Side-chain substitutions in a nanobody designed against tRNA 2-thiouridine synthesizing protein B

The target, tRNA 2-thiouridine synthesizing protein B from Paraglaciecola: MTLHIMSTSPFVSNVVENVLSRCVKDDGIILIQDAVYCLAHLPTLNALFDLHKNKDIACYTLEDDMTARGSFFAHRKIDIAPTDFIKRVSVEKFVTLTLEHHQVISW

The starting nanobody (VHH): EVQLVESGGGVVQPGGSLRLSCVASRITFILEYMAWYRQTPGNQRDWLATIDIDGFAIYADSVKGRFTVSRDNAKNTVYLQMNSLRPEDTALYYCRDPDHGYWGQGTLVTVSS

The site comprised a helical stretch of the target, from Ala40 to Lys53, and a loop from His75 to Pro82. Residues are numbered sequentially along each chain, without an antibody numbering scheme. All structures and binding changes described here were predicted by computation, and none was observed experimentally.

In the starting design, the binder's Tyr33, Thr50, Asp52, Phe56 and Ile58 gathered around the target's Leu42, while Tyr33, Thr50 and Pro98 met its Ile80. Tyr33 and Thr50 also hydrogen-bonded to the target backbone, at Ala40 and Ile80 respectively. Framework Trp47 lay against the target's Ala81 and Pro82. The binder's Asp61, Arg96 and Asp99 formed salt bridges with Lys53, Asp79 and Arg76, in that order.

1. The I58T variant's affinity was estimated to be lower than that of the starting design. In CDR2, Ile58 had rested against the target's Leu42 and Asn46, but the variant could not be placed reliably. Threonine is smaller and more polar, so it probably covered this partly hydrophobic surface less well.

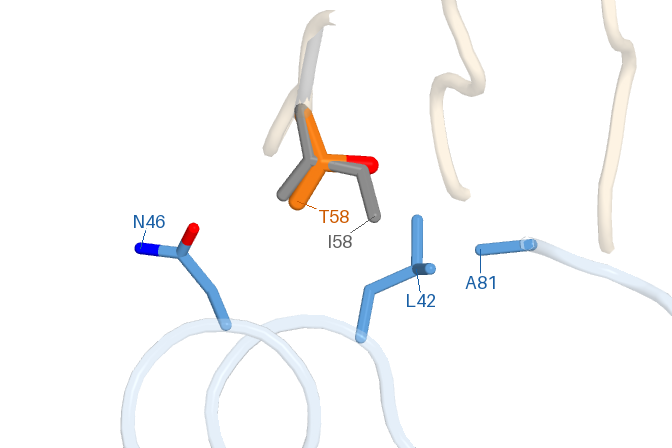
I58T laid onto the earlier design's pose near target Leu42, Asn46 and Ala81, with the old side chain gray, the new one orange and target residues blue. Dashes in these pictures mark polar contacts in a single prediction; the text counts only contacts that most of the models share.

2. Carrying F56H, the nanobody was predicted to bind more strongly than the starting design, and it became the best design so far. Phe56 in CDR2 had touched the target's Leu42, Pro43 and Asn46, whereas histidine kept only Pro43. Elsewhere, the binder's Asp61 gained contact with Phe49, Ile58 lost Leu42, and Arg96 lost its salt bridge to Asp79. A more polar ring may suit this position, but the contacts did not readily explain the gain.

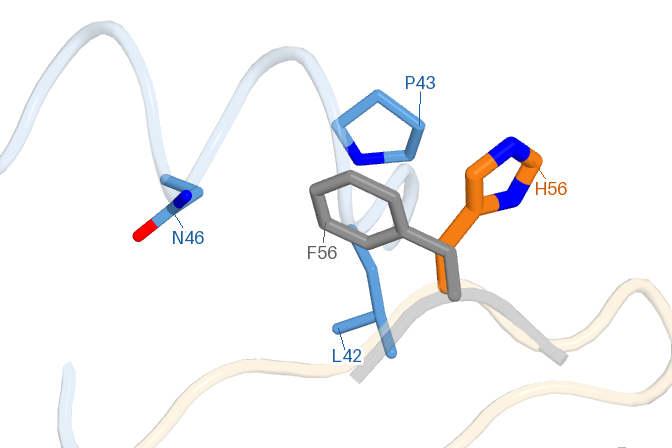
F56H with target Leu42, Pro43 and Asn46.

3. Between the best design so far and the P98I variant, the better predicted binder was the existing design. Pro98 in CDR3 had sat against the target's Ile80, and with isoleucine no dependable pose emerged. Both residues are nonpolar, which suggested that proline's shape or its restraint of the backbone mattered.

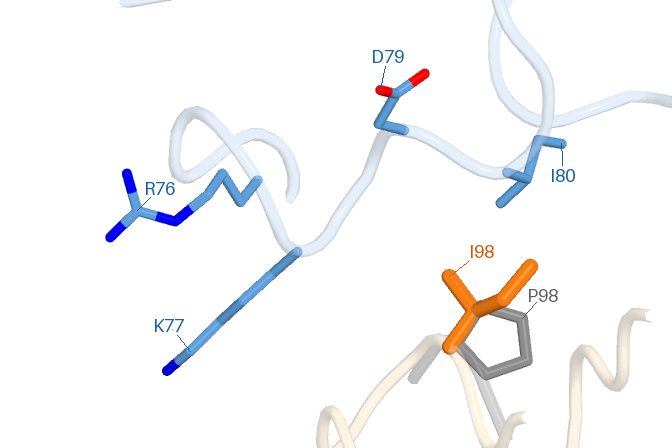
P98I with target Arg76, Lys77, Asp79 and Ile80.

4. The P98D variant looked like a large step backward in predicted binding, and its placement was uncertain. Aspartate would bring a negative charge near the target's hydrophobic Ile80 and acidic Asp79, a plausible penalty on top of losing the proline ring.

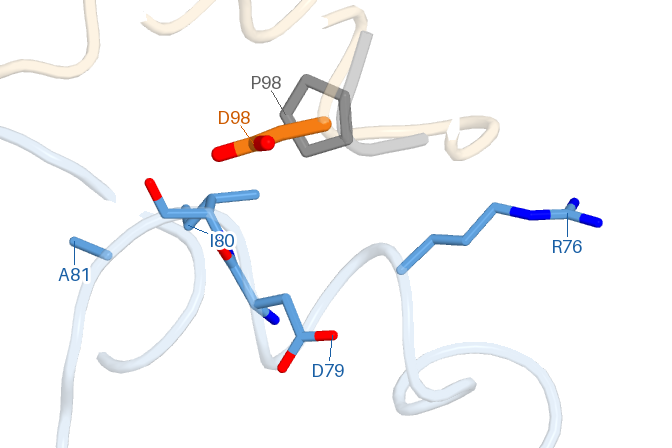
P98D laid onto the earlier design's pose near target Arg76, Asp79, Ile80 and Ala81.

5. With P98F, the computed affinity fell relative to the best design so far. Once more, the contact with the target's Ile80 gave way to an unresolved binding mode. Since branched, charged and aromatic replacements had all fared worse, the compact, rigid proline seemed to suit this loop, and it stayed.

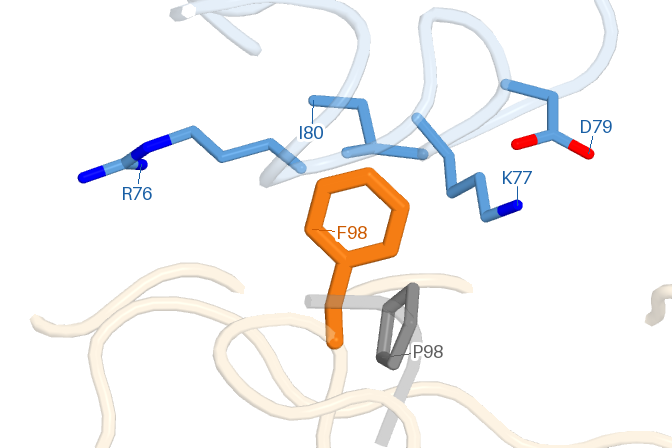
P98F with target Arg76, Lys77, Asp79 and Ile80.

6. The A57T variant's affinity was estimated to be close to that of the best design so far, and the substitution was not kept. Ala57 in CDR2 had only grazed the target's Asn46, and threonine brushed both Leu42 and Asn46. The neighboring Ile58 regained contact with Leu42, without an evident benefit.

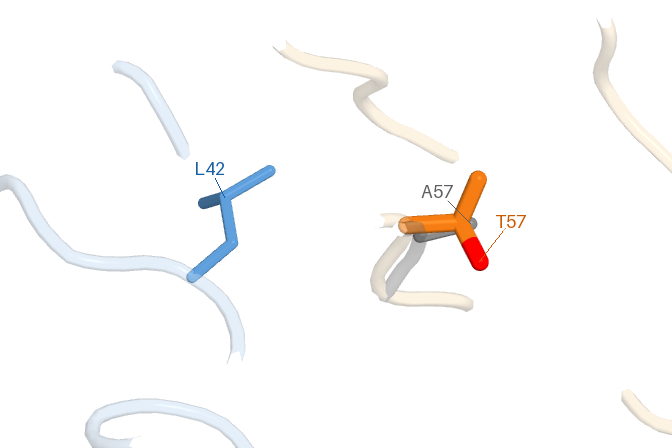
A57T with target Leu42.

7. Carrying I58M, the nanobody was expected to bind more tightly than the best design so far, and the substitution joined F56H. Ile58 had by then been touching the target's Leu45 and Asn46. Methionine kept these and also reached Leu42, Phe49 and Ala81, although the binder's Tyr33 lost Leu42. The longer, flexible, unbranched side chain probably fitted the hydrophobic surface between helix and loop better than isoleucine or threonine could.

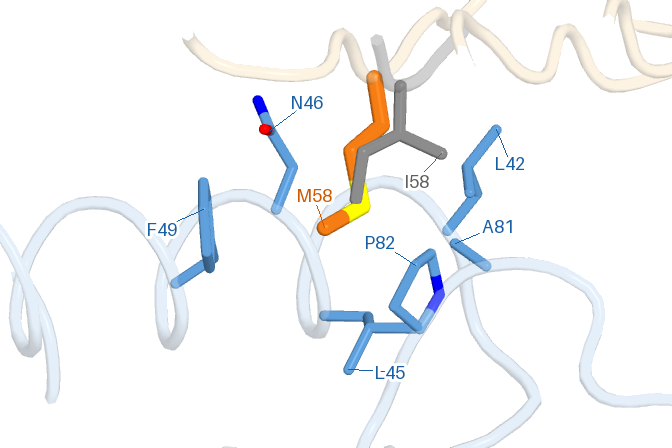
I58M with target Leu42, Leu45, Asn46, Phe49, Ala81 and Pro82.

8. Of the best design so far and the M58W variant, the existing design was by far the better predicted binder. Methionine's broad contact with helix and loop was replaced by no trustworthy pose. Tryptophan's large, rigid rings were probably too bulky for a space that a flexible chain could follow.

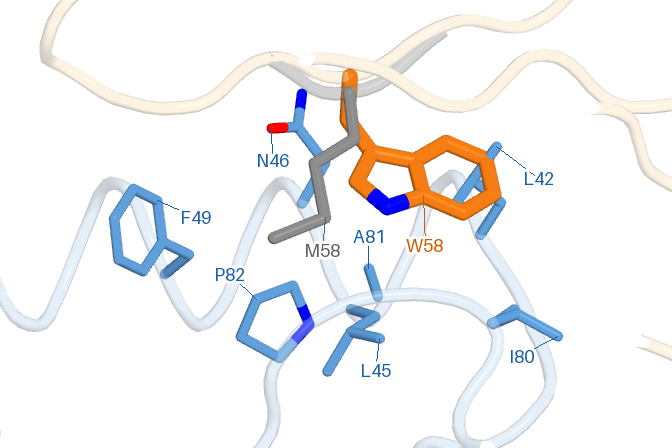
M58W laid onto the earlier design's pose near target Leu42, Leu45, Asn46, Phe49, Ile80, Ala81 and Pro82.

9. In predicted binding, the H56R variant looked like a wash against the best design so far, so histidine remained. Arginine leaned on the target's Pro43 just as histidine had, and its charge found no salt-bridge partner. The position appeared to accept quite different polar side chains.

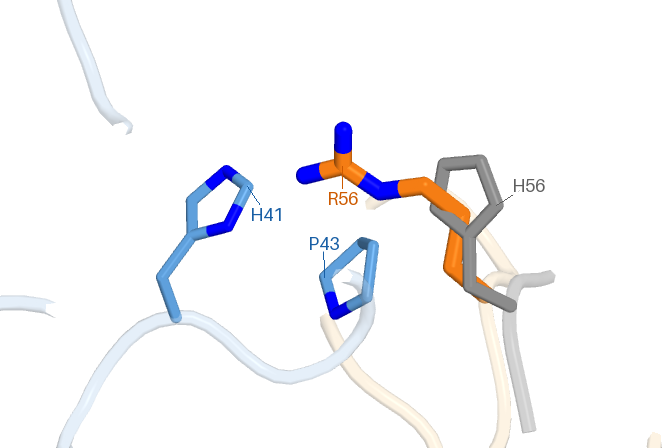
H56R with target His41 and Pro43.

10. With D52R, the modelled affinity dropped far below that of the best design so far. Asp52 in CDR2 had lain against the target's Leu42, while arginine contacted Pro43 instead. The substitution both lengthened the side chain and reversed its charge, and either change could have caused the loss.

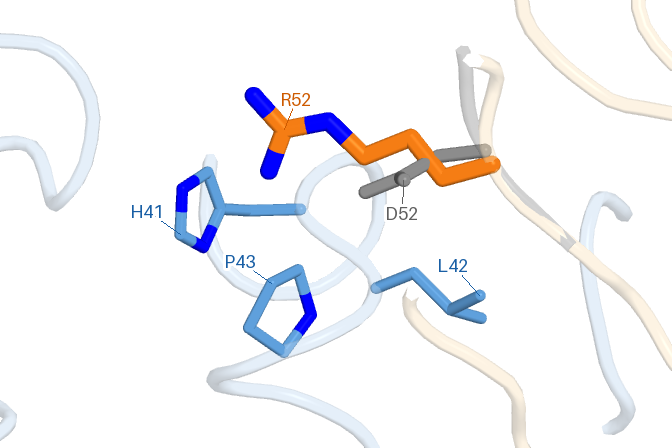
D52R with target His41, Leu42 and Pro43.

11. The R96G variant's affinity was estimated to be lower than that of the best design so far. Arg96 in CDR3, no longer paired with the target's Asp79, had been resting on Ile78. Glycine made no consistent contact, and the nanobody adopted a different pose. Removing the side chain may have cost packing and loosened the loop.

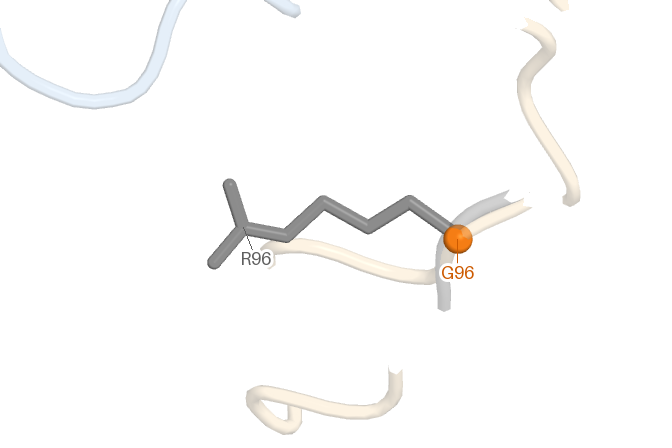
R96G, with the earlier binder laid onto the new pose and no target residue close enough to be drawn.

12. Carrying Y59S, the nanobody was predicted to be a weaker binder than the best design so far. Tyrosine and serine at this CDR2 position both only skimmed the target's Phe49, so the contacts did not account for the loss. The aromatic ring may have supported the nanobody's own structure.

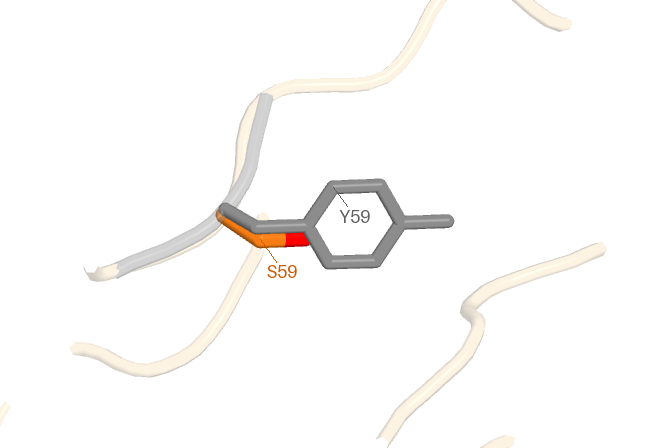
Y59S, with no target residue close enough to be drawn.

13. Between the best design so far and the T50F variant, the prediction heavily favored the existing design. Thr50 in CDR2 had nestled against the target's Leu42 and Ile80 and hydrogen-bonded to the Ile80 backbone. The variant yielded no convincing pose. Phenylalanine lacks the hydroxyl needed for that bond and probably crowded this central position.

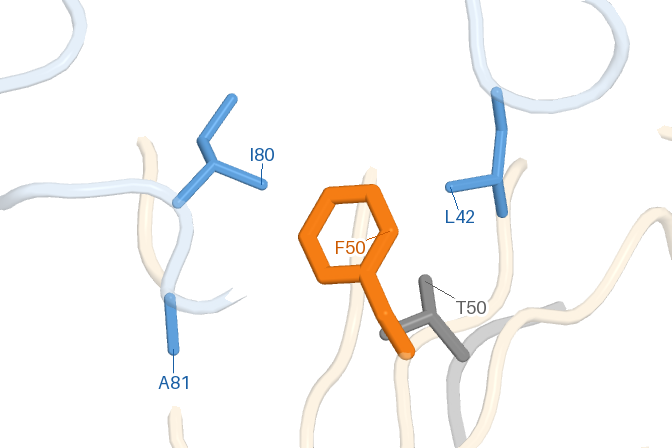
T50F with target Leu42, Ile80 and Ala81.

14. The T50L variant looked like a major setback in predicted affinity relative to the best design so far. Leucine still touched the target's Leu42 and Ile80 but lost the backbone hydrogen bond. The binder's Tyr33 gained contact with Leu42, Asp99 gained packing against Arg76, and Met58 traded Ala81 for Pro82. These additions apparently could not offset the missing bond and the extra bulk.

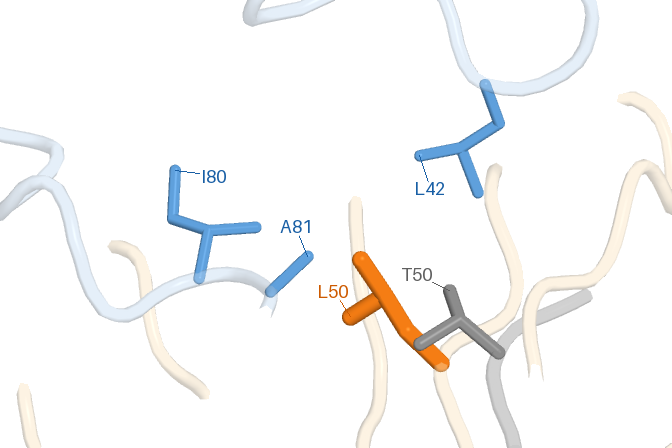
T50L with target Leu42, Ile80 and Ala81.

15. With T50V, the computed affinity fell below that of the best design so far, though less steeply than with leucine or phenylalanine. Valine kept the contacts with the target's Leu42 and Ile80 but made no hydrogen bond, and the binder's Met58 lost Leu42. Because valine is nearly threonine's shape, this was the clearest sign that the hydroxyl itself mattered. Thr50 stayed.

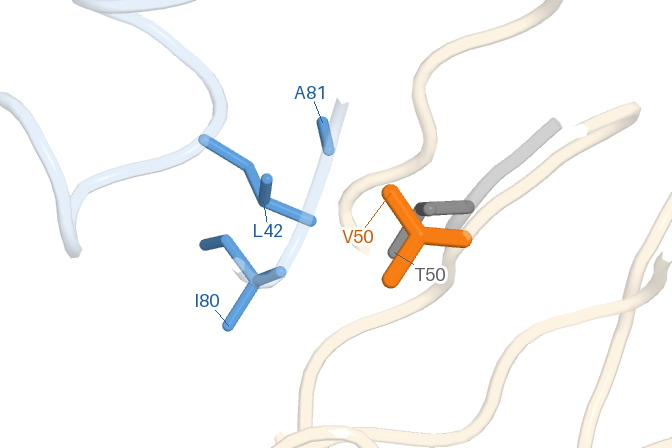
T50V with target Leu42, Ile80 and Ala81.

16. The A57T variant, now made with Met58 present, was estimated to have higher affinity than the best design so far, and it was kept. Alanine and threonine both made only glancing contact with the target's Leu42 and Asn46, which left the gain unexplained. The same substitution had been neutral beside Ile58, so its effect may have depended on its neighbor.

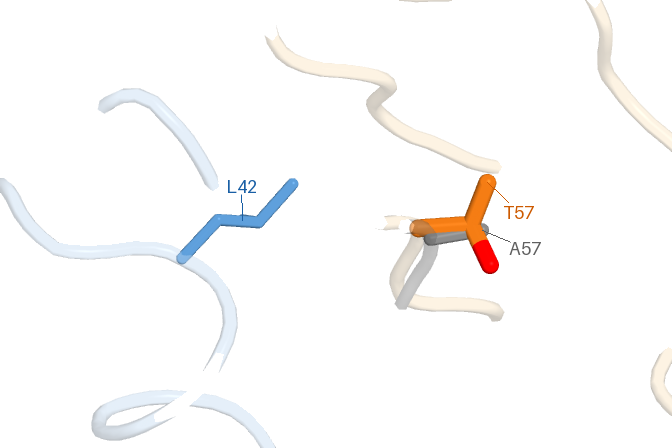
A57T with target Leu42.

The best design overall combined F56H, A57T and I58M, all in CDR2. It was predicted to bind far better than the starting design, with moderate confidence in the modelled interface.

Its sequence was: EVQLVESGGGVVQPGGSLRLSCVASRITFILEYMAWYRQTPGNQRDWLATIDIDGHTMYADSVKGRFTVSRDNAKNTVYLQMNSLRPEDTALYYCRDPDHGYWGQGTLVTVSS

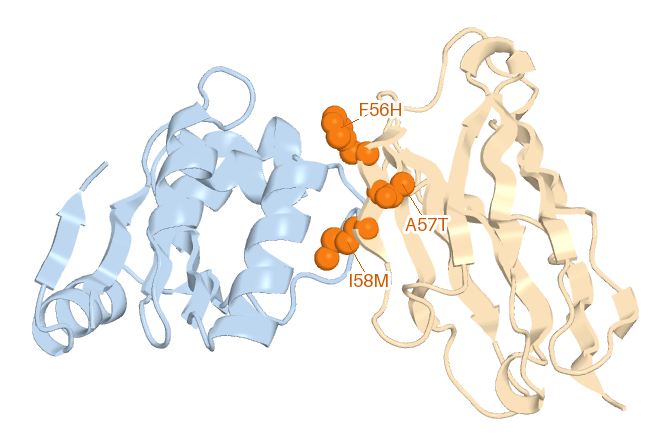
The final complex, with the target pale blue, the binder pale orange and the side chains that differ from the start as orange spheres.

Against this target, the predictions favored close-fitting cover of the hydrophobic surface around Leu42 and Ile80, together with hydrogen bonds to the target's backbone. Binder position 50 did best with threonine, small and able to bond to the Ile80 backbone. Position 58 did best with flexible methionine, reaching the target's Leu42, Leu45, Asn46, Phe49 and Ala81. Proline was preferred at 98, against Ile78 and Ile80, with Arg96 also on Ile78 and Asp52 on Leu42. Histidine or arginine suited position 56 beside Pro43, and threonine helped at 57 only once Met58 was present.

The binder's Tyr33 and Trp47 also carried the final interface, as did salt bridges from Asp61, Lys64 and Asp99 to the target's Lys53, Asp50 and Arg76, but none of these positions was varied. The predictions argued against nonpolar or bulky replacements at 50, threonine or tryptophan at 58, arginine at 52, replacing Pro98, and trimming Arg96 or Tyr59.